# Mutating a minibinder against ribosomal RNA small subunit methyltransferase D

A helical phenylalanine, with leucines and acidic residues nearby, marks the site on ribosomal RNA small subunit methyltransferase D from Sutterellaceae that this 74-residue minibinder faces. All structures and binding changes here are computational predictions, not observations.

Target sequence: MIDLDGLRPTGNRIRETVFDWLTFLLGGYSGKRALDMFAGSGALGLEFASRGGTSVLIERDPQNARNLSDVCAKLKAGDDAVVRRGDSLTLTRSYPERSFDVVFIDPPFAAGLHQSALSAAARVLTDDGLIYLESPSEHEMPVPEDFAVLRSGSSGAVRYQLLARKASPLADLAKED

Starting binder: MTPLERLKEAVRQRRVVNGFRLKLREKNGRYLAYGIPASSRSRSGRVLVHFDERRQRFYYYDPRRRRQVELRIR

Folding the sequences together gives this model.
């Protein structure tokens, strides 16, 4: 028996899982706002917008940011997906506290940015908001003290997690072994 | 009655809606509403109860059917 599903790119499977989690937890995307802190190709932030949310996509590289802007224009995204070029930590500070219902954190693993990004995300996250984090699966990745892991998975060298504030009633959905 | 008051009453009365026993959890003045399958034969997990302000309806997301399902909570 041949498993044709095993031939799909791993990134697509992670994204499917993450958005199943988000849909379950959020109920729907209308009126929800996301920050994609390290947008890259925009896969996470654009998917969020395609489902009815709005997204801010931060990309540091000028060419990648231009490519993202071109994609948004071709999709006629309008205000549903806004690209900002620049340093993610600097640009994230420009937003008020509690500005985003979801913050995506998928930085280059070698850059050592995970903890700084988590701190910045925590400030701009709403009280019942969710942080999505990708990190190297072979290393411990401390979760901020005031956050709980609601969902976790791994695919190869990548660990992917959803976090919520411990003060949020959503934290009661954290799995216990 | 507000949507929250309707949820509280349904939980107090131990109502089963669409096969789910409704529960309400409060933390720091904010609420999480959820449903636990009422049948011991069900393999469904717990669902979250959401309120659609525009349509004035309660609903949950069914991950197996990948659709919203209305919950009629009076």
């Amino acid at each position: 028996m041949i498993d044709l599903d095993g031939l799909r790119p791993t990134g697509n499977r992670i994204r499917e899982t993450v958005f199943d989690w988000l849909t379950f937890l959020l109920g729907g995307y209308s009126g929800k706002r996301a920050l994609d802190m390290f947008a890259g190709s925009g896969a996470l932030g654009l998917e969020f917008a395609s489902r009815g949310g709005t997204s801010v996509l931060i990309e540091r590289d000028p060419q990648n940011a231009r490519n993202l802007s071109d994609v948004c224009a071709k999709l006629k995204a309008g205000d549903d997906a806004v690209v900002r070029r620049g340093d993610s930590l600097t640009l994230t500070r420009s937003y008020p506290e509690r500005s985003f219902d979801v913050v995506f954190i998928d930085p280059p693993f070698a850059a050592g940015l995970h903890q700084s990004a988590l701190s910045a995300a925590a400030r701009v996250l709403t009280d019942d908001g969710l942080i999505y984090l990708e990190s190297p699966s072979e290393h411990e990745m401390p979760v901020p003290e005031d956050f709980a892991v609601l969902r976790s998975g791994s695919s190869g060298a990548v660990r992917y997690q959803l976090l919520a504030r411990k003060a949020s009633p959503l934290a009661d959905l954290a799995k216990e072994d | 009655m507000t949507p929250l008051e309707r949820l509280k009453e349904a939980v107090r009365q131990r109502r089963v809606v669409n096969g789910f026993r409704l529960k309400l959890r409060e933390k720091n003045g904010r609420y999480l509403a959820y449903g636990i399958p009422a049948s011991s034969r069900s393999r469904s997990g717990r669902v979250l109860v959401h309120f659609d302000e525009r349509r004035q309806r309660f609903y949950y997301y069914d991950p197996r059917r990948r659709r919203q399902v209305e919950l009629r909570i009076r």

Mutations are always in the binder. Each variant is made from and compared with the baseline, the best design so far.

## R30N and R54I

Binder R30 forms salt bridges with target D127 and D128, while binder R54 grazes target S30. With R30N and R54I as the only differences, does predicted binding stay the same?

Result: No, it is predicted to fall sharply, so neither is kept. N30 touches only target P169, and I54 makes no lasting contact. The lost salt bridges may matter in this baseline, although R54I could also contribute.

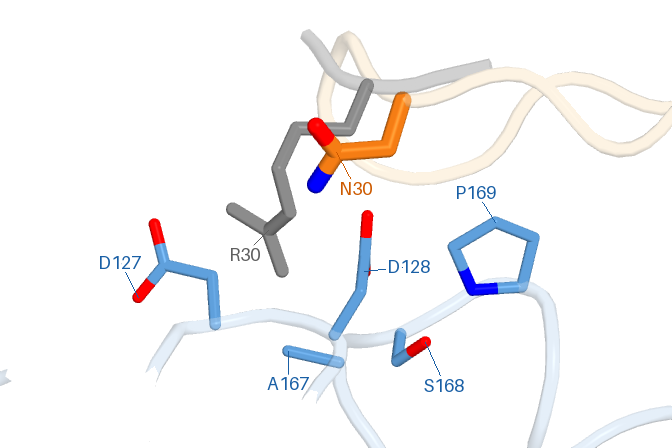
R30N near target D127, D128 and P169, with the old side chain gray, the new one orange and target residues blue. Only one of the repeated predictions is pictured each time, with dashes for its possible hydrogen bonds; the text counts only contacts that most of the models share.

## L48H and Q68D

Binder L48, on strand 3, rests against target F24, L25 and L173; binder Q68 hydrogen-bonds to the target G27 backbone. Should L48H with Q68D be expected to hurt binding?

Result: Yes, predicted binding suffers badly, and both are dropped. H48 trades the hydrophobic patch for backbone bonds at target L25 and L26, and D68 disengages. Poorer nonpolar packing is one plausible cause, and added negative charge facing an acidic site is another.

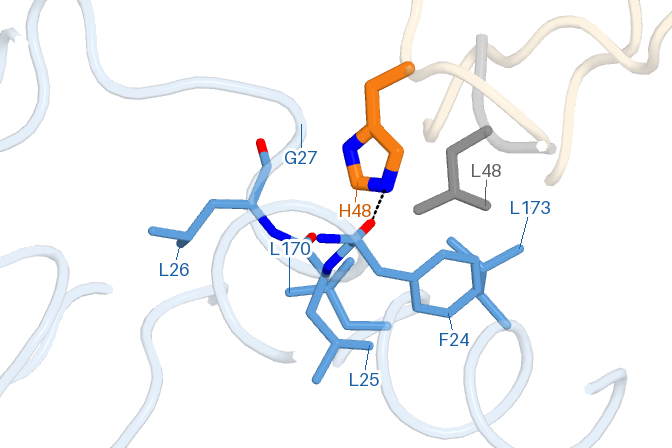
L48H beside target F24, L25, L26 and L173.

## L48Y and R66K

Binder L48 covers that hydrophobic patch, and binder R66 pairs with target D20. Are L48Y and R66K estimated to strengthen, weaken or preserve binding?

Result: They preserve it, by this estimate, and the baseline stands. Y48 retains the leucine's partners and adds hydrogen bonds to target L173 and D177, while K66 keeps the salt bridge. Each seems to perform the old residue's job.

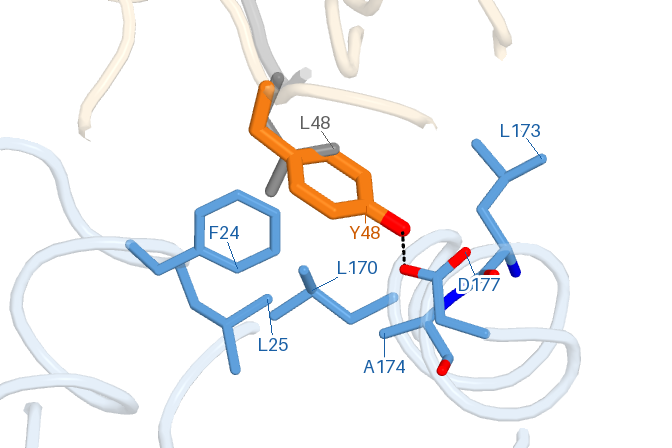
L48Y among target F24, L25, L173 and D177.

## L48R and Y59F

Binder L48 meets target F24, L25 and L173, and binder Y59 lies against target G27. Is binding predicted to be better with L48R and Y59F?

Result: No, the prediction is far worse, so both are discarded. R48 bonds to the target L25 backbone instead of covering the patch, and F59 loses steady contact. As with histidine, a more polar side chain probably suits position 48 poorly, though neither variant isolates it.

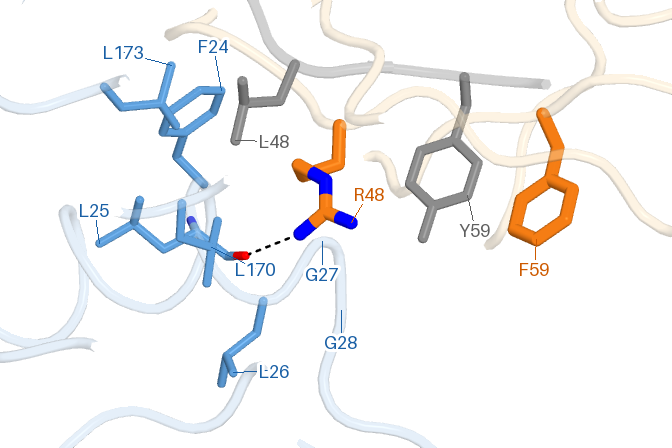
L48R and Y59F near target F24, L25, G27 and L173.

## Y59M and Y61F

On binder strand 4, Y59 touches target G27 and Y61 touches target T23 and F24. If only Y59M and Y61F are introduced, is modelled binding unchanged?

Result: No, modelled binding decreases, and the tyrosines stay. M59 has no stable partner, and F61 moves from target F24 toward G27 and G28. The tyrosines may help seat this strand against the target helix.

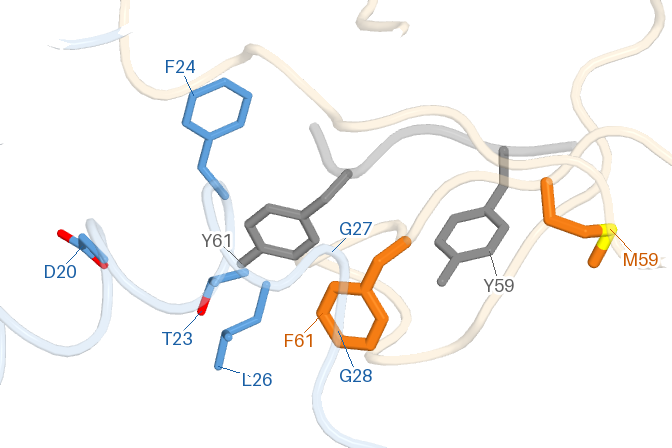
Y61F and Y59M beside target T23, F24, G27 and G28.

## L32S and R46Q

Binder L32, on strand 2, leans on target P169 and L173; binder loop residue R46 only brushes the target. Do L32S and R46Q hurt predicted binding?

Result: Yes, predicted binding suffers, and neither is retained. S32 reaches target P169 but not L173, while Q46 remains peripheral. Serine is probably too small and polar for this surface.

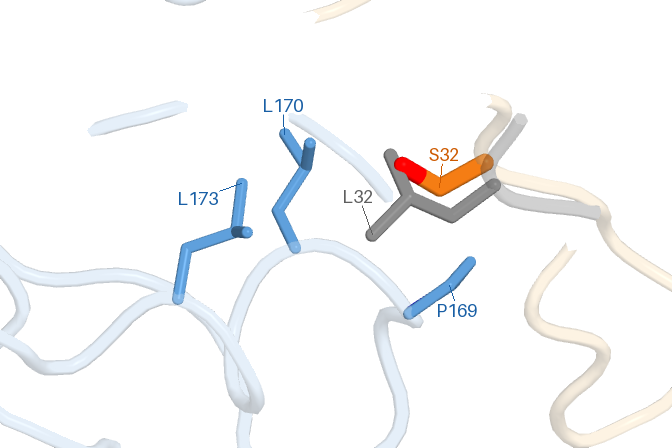
L32S facing target P169, L170 and L173.

## R25Q and L32F

Binder R25, on strand 1, forms a salt bridge with target D172; binder L32 contacts target P169 and L173. What is the best estimate for R25Q with L32F: stronger, weaker or unchanged binding?

Result: Stronger, by this estimate, and the variant becomes the baseline. F32 spans target D128, P169 and L170, and binder Y34 now meets target L173. The larger ring may fill this surface well enough to offset the salt bridges that binder positions 25 and 27 lose.

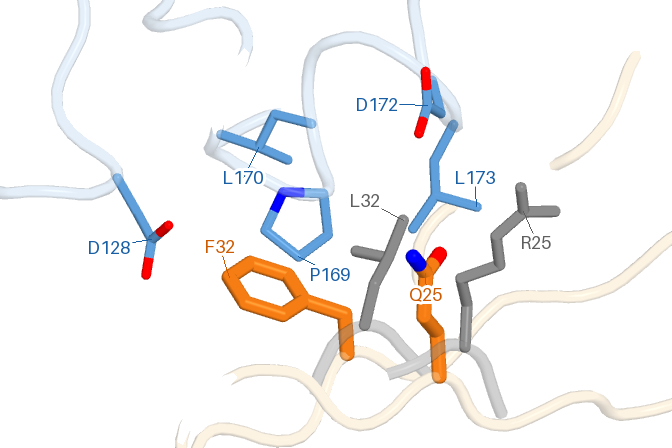
L32F and R25Q near target D128, P169, L170 and D172.

## R30N and Y34Q

On binder strand 2, R30 pairs with target D127 and D128, and Y34 touches target L173. Does the model favor binding with R30N and Y34Q?

Result: Yes, predicted binding is better, and both join the baseline. Q34 keeps target L173 and hydrogen-bonds to target D172, which also gains a salt bridge from binder K23. N30 merely skims target D128. The new polar links may compensate, which could explain why R30N fares differently here than alongside R54I.

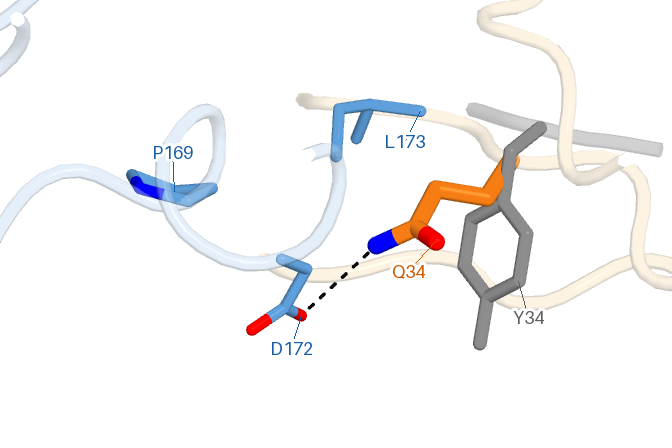
Y34Q beside target P169, D172 and L173.

## N30R and H50F

Binder N30 skims target D128; binder H50, on strand 3, hydrogen-bonds to the target backbone at F24 and G27. With just N30R and H50F changed, does predicted binding hold level?

Result: Yes, it is predicted to stay about the same, leaving the baseline unchanged. R30 regains a salt bridge to target D128. F50 loses the backbone bonds but still covers target L26 and G27. The effects may be small or may cancel.

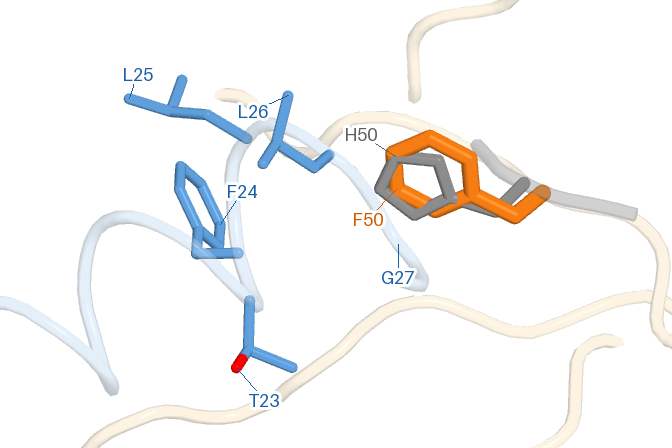
H50F near target F24, L26 and G27.

## S39A and H50F

Binder loop residue S39 has no regular target partner, while binder H50 bonds to target F24 and G27. Is pairing S39A with H50F expected to harm binding?

Result: Yes, predicted binding suffers greatly, so the pair is dropped. The binder shifts, separating its F32 from target L170, Q34 from target L173 and P63 from target D20. A39 remains out of contact and F50 behaves as before, so their contacts do not explain the size of the loss.

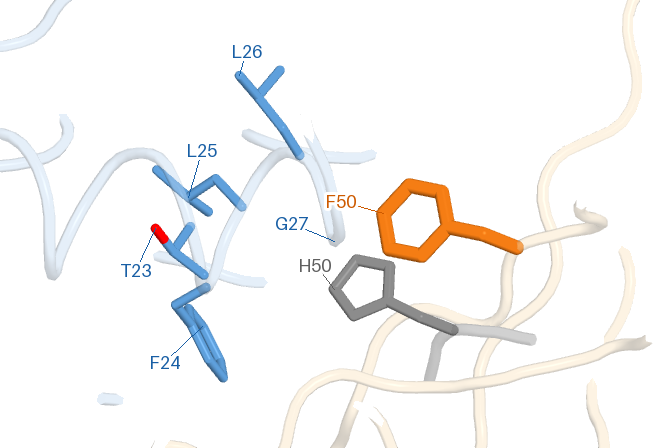
H50F alongside target residues T23 through G27.

## Q25T and H50F

Binder Q25 lightly touches target P169 and D172, and binder H50 holds the target backbone. Would Q25T with H50F strengthen, weaken or preserve computed binding?

Result: Computed binding is preserved, and the baseline stays. T25 settles against target P169, and F50 again covers target L26 and G27. The histidine's hydrogen bonds appear dispensable in some combinations.

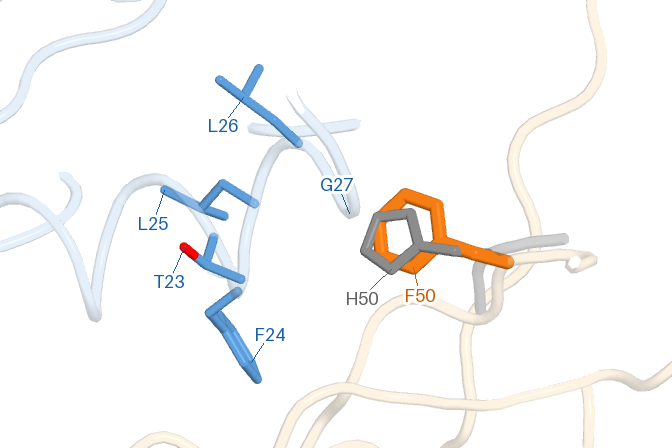
H50F with target F24, L25, L26 and G27.

## F32M and Y61V

Binder F32 spans target D128, P169 and L170. Binder Y61 hydrogen-bonds to target D20 and lies along target T23 and F24. Do F32M and Y61V improve predicted binding?

Result: No, it is predicted to be much worse, and both rings stay. The binder repositions, with M32 leaving target D128 for L173, and V61 losing target D20 and F24. Aromatic bulk at one or both positions may hold the orientation.

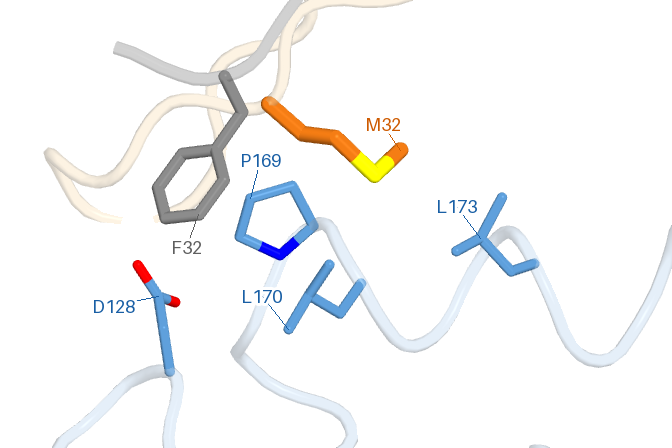
F32M among target D128, P169, L170 and L173.

## N30Q and R66M

Binder N30 hardly reaches target D128, whereas binder R66, on strand 5, forms salt bridges with target E16 and D20. If N30Q and R66M are the only changes, is predicted binding maintained?

Result: No, it is predicted to drop steeply, and neither is kept. The model cannot place this variant reliably, so its contacts are unknown. Removing the positive charge beside those acids is a plausible but unconfirmed cause.

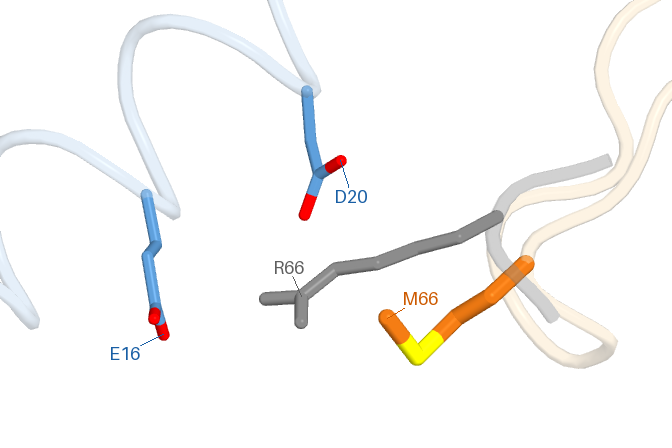
R66M near target E16 and D20, with the variant overlaid on the baseline's pose.

## K27R and Y61Q

Binder K27 bonds to the target A167 backbone and touches target P169; binder Y61 engages target D20, T23 and F24. Do K27R and Y61Q carry a predicted cost to binding?

Result: Yes, the predicted cost is large, so the baseline holds. R27 gains a salt bridge to target D128, but Q61 loses target D20, and binder H50 loses its backbone bonds. Removing the tyrosine may unsettle this side of the interface, though K27R could contribute.

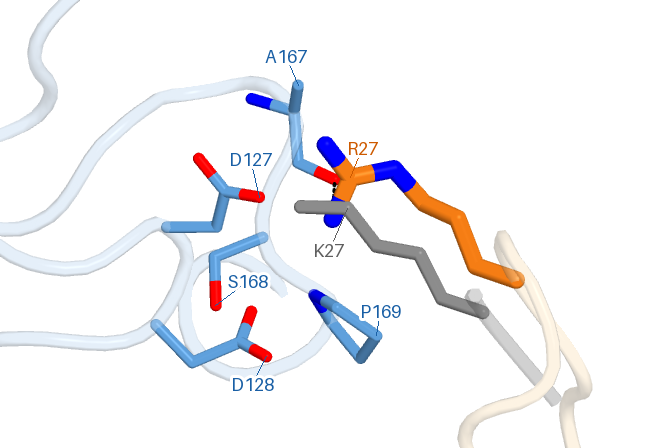
K27R beside target D128, A167 and P169.

## R66K and R72P

Binder R66 bridges target E16 and D20, while binder loop residue R72 has no consistent target contact. By the model's estimate, do R66K and R72P strengthen, weaken or preserve binding?

Result: They preserve it, by this estimate, and are not carried forward. K66 keeps the salt bridge to target D20 but not E16, suggesting that a positive charge reaching D20 can suffice.

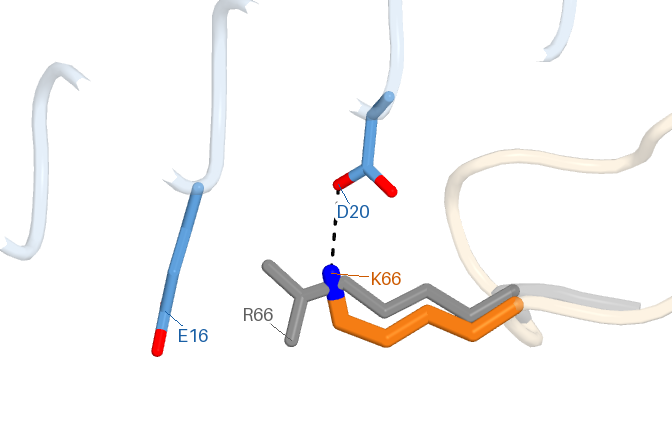
R66K facing target E16 and D20.

## R46N and Y61F

Binder R46 brushes target F24, D172 and L173, and binder Y61 hydrogen-bonds to target D20. Is modelled binding better with R46N and Y61F?

Result: No, modelled binding is worse, and both are set aside. F61 keeps the ring contacts but lacks the hydroxyl that bonds to target D20. N46 stays marginal, and binder K23 and Q34 lose their links to target D172. Any of these polar losses could matter.

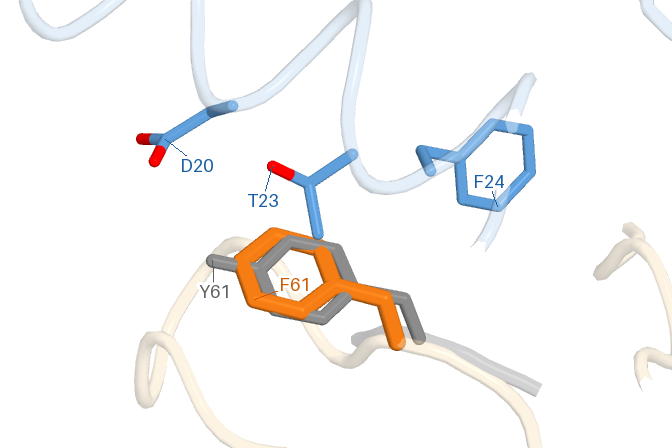
Y61F against target D20, T23 and F24.

## F32L and R66K

Binder F32 covers target D128, P169 and L170, and binder R66 pairs with target E16 and D20. With F32L and R66K as the sole differences, does predicted binding remain the same?

Result: No, it is predicted to decrease greatly, and the baseline remains. The binder shifts, L32 contacts target P169 and L173, and K66 loses steady contact. Since R66K is tolerated in other variants, the missing ring or the combination is the likelier cause.

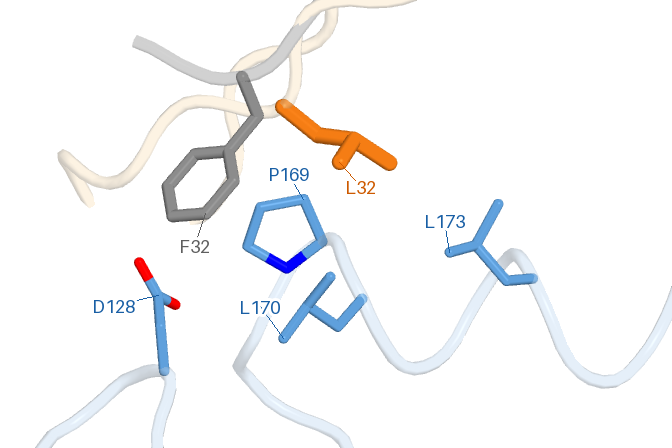
F32L near target D128, P169, L170 and L173.

## What the target wants

The best design overall carries R25Q, R30N, L32F and Y34Q. It is predicted to bind better than the starting binder, and its interface is modelled with confidence.

Final binder: MTPLERLKEAVRQRRVVNGFRLKLQEKNGNYFAQGIPASSRSRSGRVLVHFDERRQRFYYYDPRRRRQVELRIR

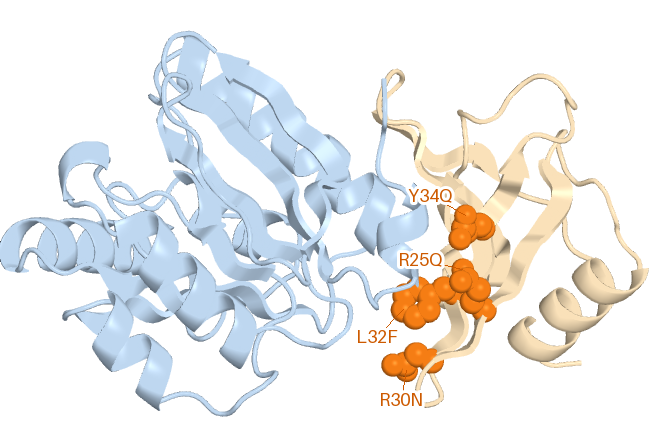
The final complex, with the target pale blue, the binder pale orange and the side chains of R25Q, R30N, L32F and Y34Q as orange spheres.

Because the mutations come in pairs, preferences at single positions are inferences. For nonpolar packing, the predictions favor phenylalanine at binder position 32, against target P169 and L170, and leucine at 48, near target L25. Tyrosine at 48 is tolerated in the starting design.

For polar contacts, they favor tyrosine at binder position 61, with its ring on target T23 and F24 and its hydroxyl at D20, and a positive side chain at 66 beside target E16 and D20. Binder Q34 and K23 suit target D172, while binder K27, H50 and Y59 hold the target backbone.

The predictions argue against histidine or arginine at binder position 48, smaller side chains at 32, replacing the tyrosines at 59 and 61, and removing the charge at 66. Changes at 30 and 50 depend on the accompanying mutations, and an added salt bridge to target D128 does not guarantee better predicted binding.